# Minibinder designs for a DUF7673 protein

The target is a DUF7673 domain-containing protein from Hyphomicrobiales.

Target sequence: MSAALFPSGVEAYGALARLLDVAITDTGQGRRCANFVLAWWNAGQNGGFDLSDLWNVDDRLTSDMTTVFAYVARTPGGTYPVDYRDEIERVIALHRPAAEAA

Starting binder: MSSSREERERRALRAAVRGALEQFRRNGDEDVAIELIAEVTGKPDDFDDFDSFFEKLSFSTLERLDDRFERFLARRS

Predicted complex (target, then binder):
Amino acid sequence: MSAALFPSGVEAYGALARLLDVAITDTGQGRRCANFVLAWWNAGQNGGFDLSDLWNVDDRLTSDMTTVFAYVARTPGGTYPVDYRDEIERVIALHRPAAEAA
Amino acid sequence: MSSSREERERRALRAAVRGALEQFRRNGDEDVAIELIAEVTGKPDDFDDFDSFFEKLSFSTLERLDDRFERFLARRS
């Protein structure tokens, strides 16, 4: 397959950063990007990602989600975006206020 | 702004290098990763603190390290 179907880590984390830029906004698209990123971070605490959300974000965001998804899927044993914890915690605070009880 | 873009690129590259190091660890090849780090950068002062260590590396050094890691992992698979 071409390199576009097997993104590098640099491409994947670049896509994550762009998704986080949107996810920190209090918008419908922000919520859908947050749903995607948080499903990777900790779906047990934050919920999974509804694939129908792919139809309700800009094409550039679906492209970035696809890039991240391909990277995560091919990474053996899994990896987590710990370098982006501060941004991810702000996303949680914005889009998951009920999660704060634990 | 241009420093913001540079910072984003550096973070992505550092995250990629850290992700590759996890693959070395899972494959039982951490010693190879340490040797590649030493070849690219010189010996680290404290290899137990790789997370801090990668934050100190220049962009070009991170690029060289990522290239070496990816080349080795490609041969392994």

All structures and binding outcomes here are computed rather than measured.

## R11->W/A16->L/R18->H/R26->N

What happens to binding when the binder carries R11->W/A16->L/R18->H/R26->N?

Prediction: It probably deteriorates relative to the starting design, the first incumbent. In that design's first helix, R11 and R18 form salt bridges with target E87 and D83, A16 rests against target G9 and V10, and R26 hydrogen-bonds to the target G78 backbone. The variant cannot be placed reliably. Lost charge and added bulk are both plausible causes.

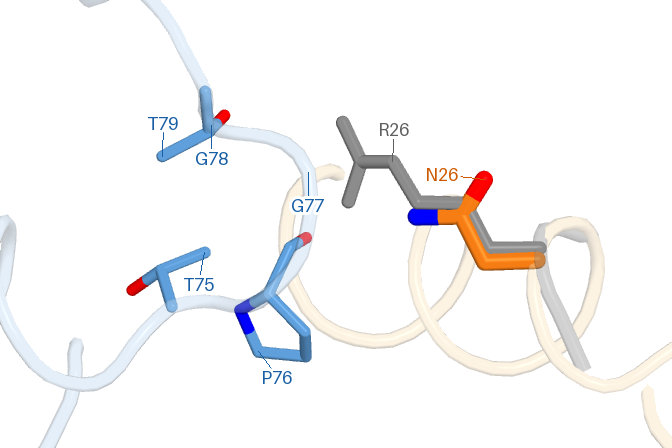
R26->N overlaid on the earlier pose near target T75 to T79, with the old side chain gray, the new one orange and target residues blue. Only one of the repeated predictions is pictured each time, with dashes for its possible hydrogen bonds; a bond that most other predictions lack is treated as absent in the text.

## A15->Y/R26->N

Is binding increased, decreased or unchanged by A15->Y/R26->N?

Prediction: Decreased. Binder A15 nestles against target Y13 and D83, where a tyrosine ring may not fit, and asparagine may fall short of the target loop that R26 reaches. No dependable pose emerges to test either idea.

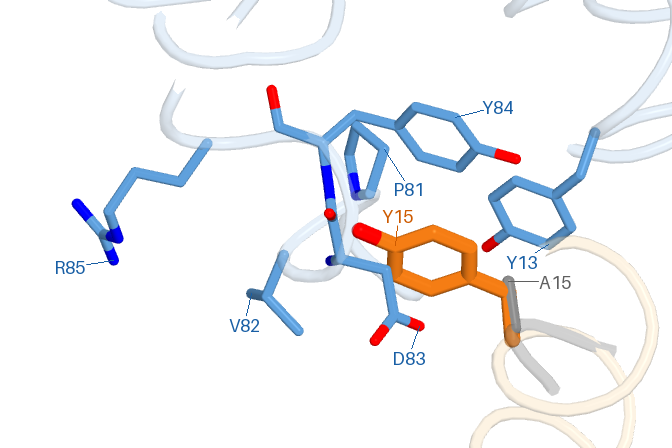
A15->Y overlaid on the earlier pose near target Y13, D83 and Y84.

## A12->Y/A15->V

Is the A12->Y/A15->V variant worse at binding than the incumbent?

Prediction: Yes, worse. Both binder alanines lie against target Y13. Enlarging them together may hold the helix off that ring, though the variant's placement is uncertain.

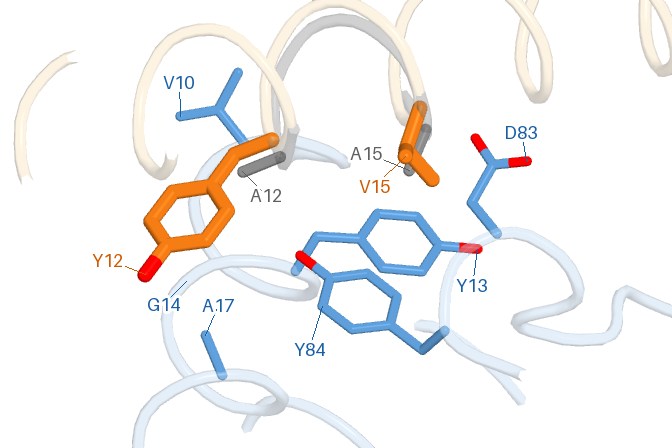
A12->Y/A15->V near target Y13, D83 and Y84.

## A15->V/R26->N

Does A15->V/R26->N make binding stronger or weaker?

Prediction: Weaker, with no trustworthy pose. Valine branches close to the backbone and suits helices less well than alanine, but losing binder R26's hold on target G77 and G78 could also be responsible.

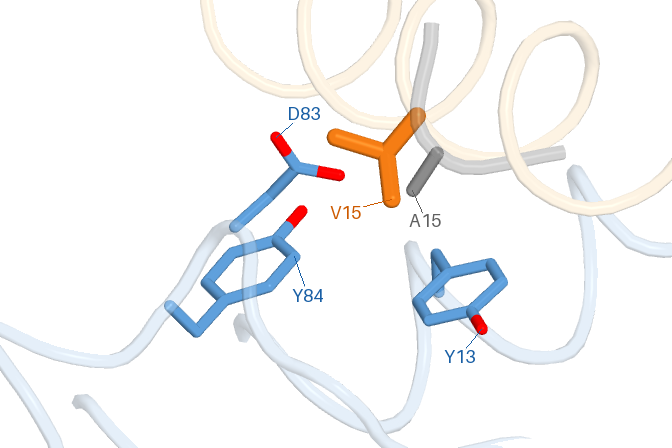
A15->V beside target Y13, D83 and Y84.

## R14->K/A15->L

Does R14->K/A15->L render the binder less effective?

Prediction: Yes, less effective, and its position becomes unclear. Binder R14 only grazes target D83 and lysine keeps its charge, so crowding by leucine at 15 is the likelier, though unisolated, cause.

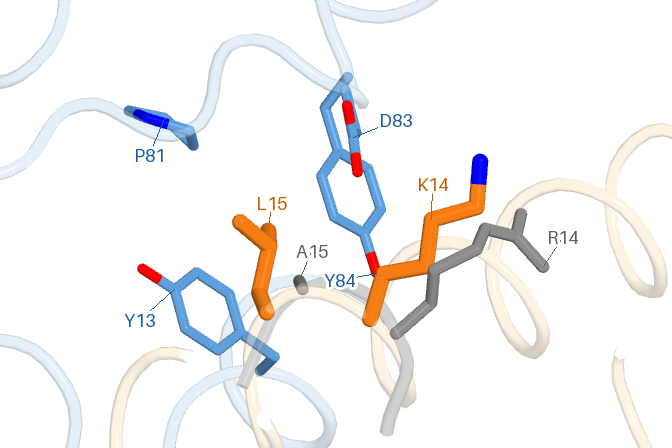
R14->K/A15->L near target Y13, D83 and Y84.

## A16->Y/R26->L

How does binding respond to A16->Y/R26->L?

Prediction: It probably deteriorates, and no convincing complex forms. Tyrosine may be too large where binder A16 meets target G9 and V10. Leucine's side chain also cannot replace R26's hydrogen bond to the target backbone.

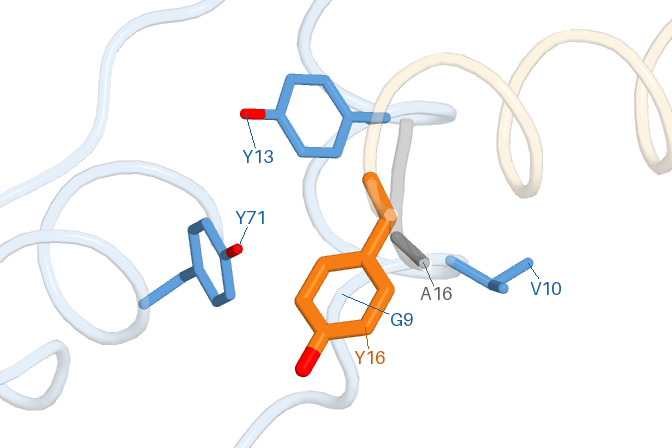
A16->Y near target G9, V10, Y13 and Y71.

## L13->F/R18->M

Does L13->F/R18->M increase binding, decrease it or leave it unchanged?

Prediction: About unchanged, so the incumbent stays. Binder F13 leans on target V10 as leucine did. M18 gives up the salt bridge to target D83, but binder R14 now forms one, which may compensate.

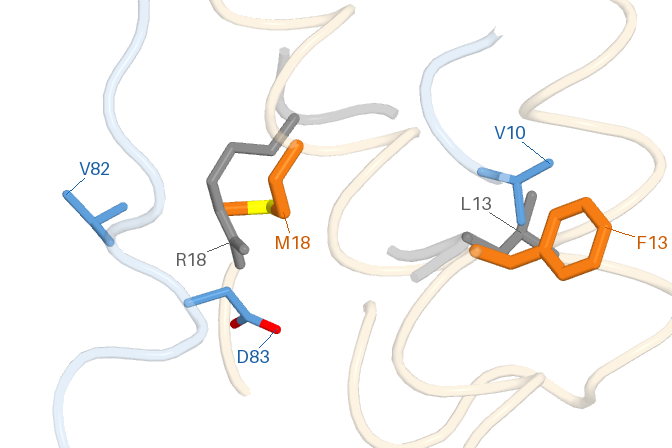
L13->F/R18->M near target V10, V82 and D83.

## R18->Q/D66->I

Does the R18->Q/D66->I variant bind worse than the incumbent?

Prediction: Yes, worse. Neutral glutamine cannot keep binder R18's salt bridge to target D83, while D66, in the binder's fourth helix, only brushes target V10. With the pose unresolved, neither change can be singled out.

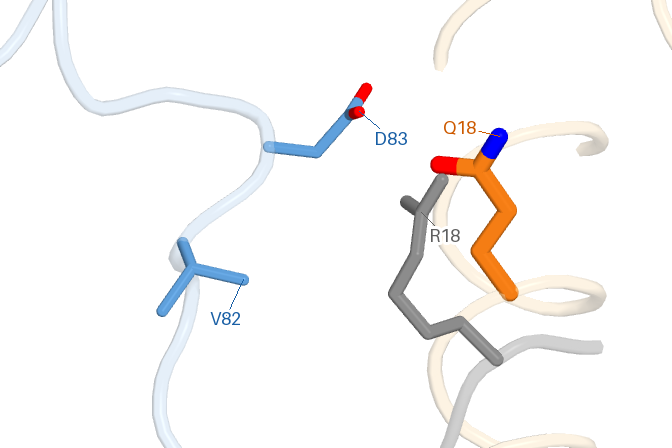
R18->Q beside target V82 and D83.

## R11->K/S52->A

Which word fits the R11->K/S52->A variant's binding: stronger or weaker?

Prediction: Stronger, by a wide margin, and this design becomes the incumbent. Like arginine, binder K11 hydrogen-bonds to the target D83 backbone, lies against Y84 and forms a salt bridge with E87. Position 52, in the binder's third helix, has no lasting target contact either way. These contacts do not explain the gain. Lysine may fit better, or alanine may steady its helix.

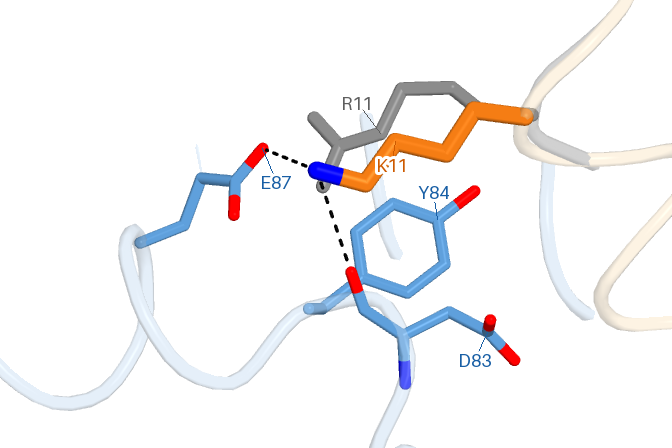
R11->K beside target D83, Y84 and E87.

## R8->G/K11->R

Is the binder less effective with R8->G/K11->R?

Prediction: Yes, much less effective. Glycine removes binder R8's salt bridge to target D21 and may loosen the helix. Binder A12 also loses a backbone hydrogen bond to target Y84, and binder R18 leaves target V82. Arginine at 11 keeps lysine's contacts, but this reversal may still share the blame.

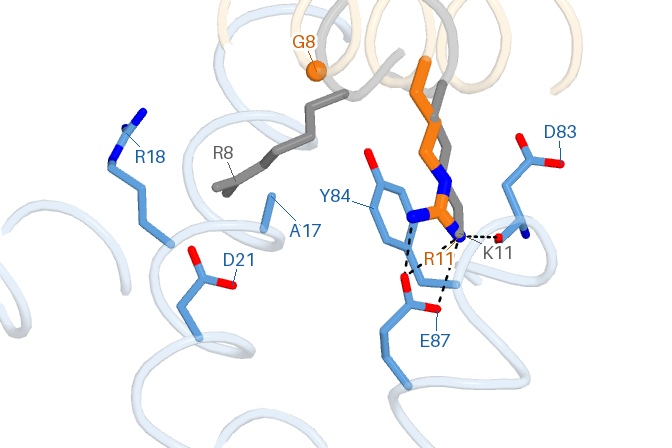
R8->G/K11->R near target D21, D83, Y84 and E87.

## A12->W/E70->T

What becomes of binding with A12->W/E70->T?

Prediction: It probably deteriorates sharply. Binder W12 spreads across target V10, Y13, G14 and A17, but the backbone hydrogen bond to Y84 goes. In the binder's fourth helix, T70 merely skims target F6, whereas E70 touched target S8 and hydrogen-bonded to the G9 backbone. Binder R18 and E22 also lose contacts with target V82 and T79, respectively, suggesting a shifted helix.

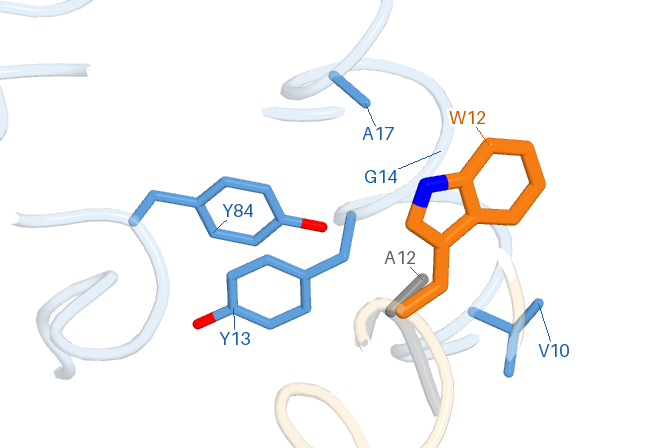
A12->W near target V10, Y13, G14, A17 and Y84.

## L13->N/A15->E/E22->D/D66->A

Is binding increased, decreased or unchanged with L13->N/A15->E/E22->D/D66->A?

Prediction: Greatly decreased, with no reliable placement. Binder E15 would put a negative charge beside target D83, and the shorter D22 may miss E22's hydrogen bond to target T79. Binder L13 and D66 touch target V10 only lightly, but their changes could contribute.

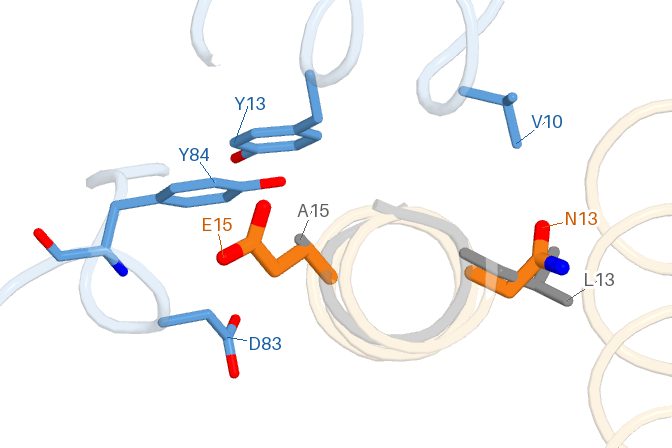
L13->N/A15->E overlaid on the earlier pose near target V10, Y13, D83 and Y84.

## A15->V/R18->Q

Is the A15->V/R18->Q variant a worse binder than the incumbent?

Prediction: Yes, worse. Binder V15 is accommodated against target Y13, D83 and now Y84, but Q18 loses the D83 salt bridge and the V82 contact. Binder A12 and E22 lose their hydrogen bonds to target Y84 and T79. New bonds from binder Q23 and R26 to the target P76 backbone apparently cannot compensate.

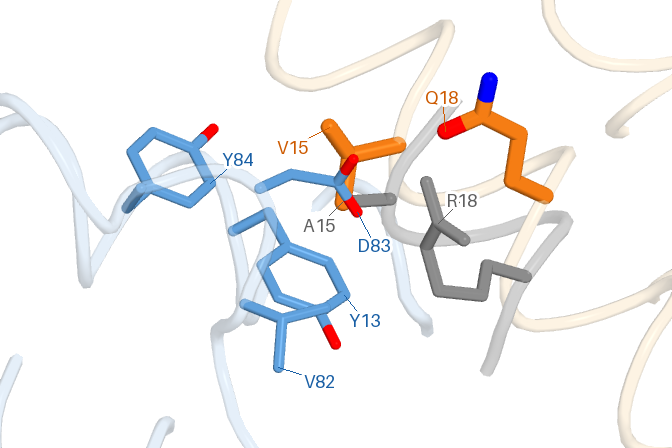
A15->V/R18->Q near target Y13, V82, D83 and Y84.

## K11->E/Q23->D

Is binding stronger or weaker with K11->E/Q23->D?

Prediction: Far weaker, and the pose is in doubt. Binder K11 pairs with target E87 near D83, so reversing its charge probably turns attraction into repulsion. Aspartate at 23 may also disturb Q23's contact with target T75.

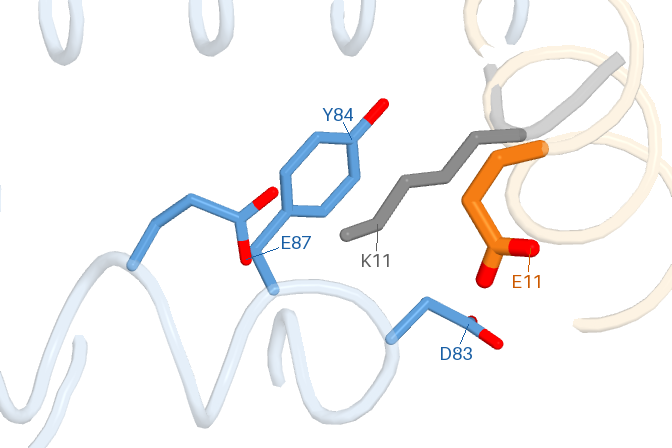
K11->E overlaid on the earlier pose near target D83, Y84 and E87.

## M1->S/A16->S

Does M1->S/A16->S leave the binder less effective?

Prediction: No, more effective, making this the new incumbent. Binder S16 stays against target G9 and V10 and adds a hydrogen bond to the V10 backbone. Binder R26 gains one to the target P76 backbone. Position 1 makes no consistent target contact, so the small hydroxyl at 16 is the likelier contributor, though it is not tested alone.

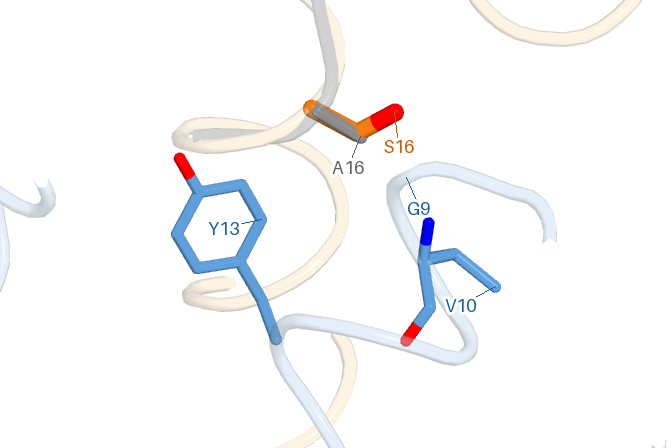
A16->S beside target G9, V10 and Y13.

## S16->L/Q23->M

What happens to binding with S16->L/Q23->M?

Prediction: It probably deteriorates badly, leaving no credible pose. Leucine removes the hydroxyl that bonds to target V10 and, like tyrosine earlier, may overfill the space by G9. Binder Q23 only grazes target T75 and P76 here, so its replacement seems the lesser suspect.

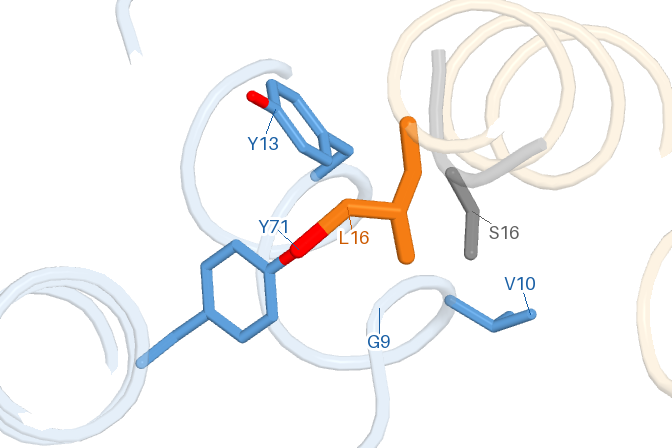
S16->L near target G9, V10, Y13 and Y71.

## G19->A/F24->M/P44->S/F59->L

Is binding increased, decreased or unchanged by G19->A/F24->M/P44->S/F59->L?

Prediction: Increased, and this design takes over as incumbent. Binder A19 lightly touches target Y13, Y71 and T79, whereas glycine grazed only Y71. Alanine may also stiffen the helix. The other three positions make no lasting target contact, and binder E70 loses its contact with target S8. The contacts do not settle which change helps.

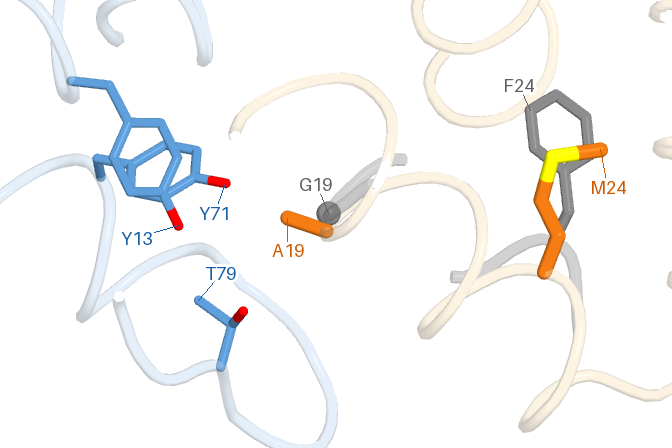
G19->A/F24->M, with target Y13, Y71 and T79.

## The resulting binder

The best design overall carries M1->S/R11->K/A16->S/G19->A/F24->M/P44->S/S52->A/F59->L. It is predicted to bind far better than the starting design, with a confidently modelled interface.

Final sequence: SSSSREERERKALRASVRAALEQMRRNGDEDVAIELIAEVTGKSDDFDDFDAFFEKLSLSTLERLDDRFERFLARRS

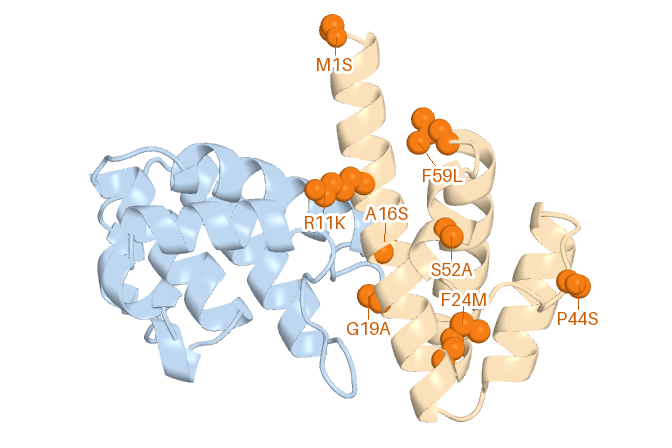
The whole final complex, with the target pale blue, the binder pale orange and side chains that differ from the start as orange spheres.

## What does this target want from a binder?

The predictions favor an interface carried by the binder's first helix, although every design combines changes, so individual preferences are inferred. Positive side chains meet the target's acids: binder R8 pairs with D21, K11 with E87, and R18 with D83, where binder R14 may be able to stand in.

Where the helix lies close to target G9, V10 and Y13, the predictions favor small residues: alanine at 12, 15 and 19, and serine at 16. Binder position 13 accepts leucine or phenylalanine against target V10. Farther along, binder E22 hydrogen-bonds to target T79, Q23 rests on T75, and R26 bonds to the P76 and G78 backbone. From the fourth helix, binder E70 bonds to the target G9 backbone.

The predictions disfavor designs with bulk at 12, 15 or 16, negative charge at 11 or 15, glutamine at 18, or loss of the arginine at 8 or 26.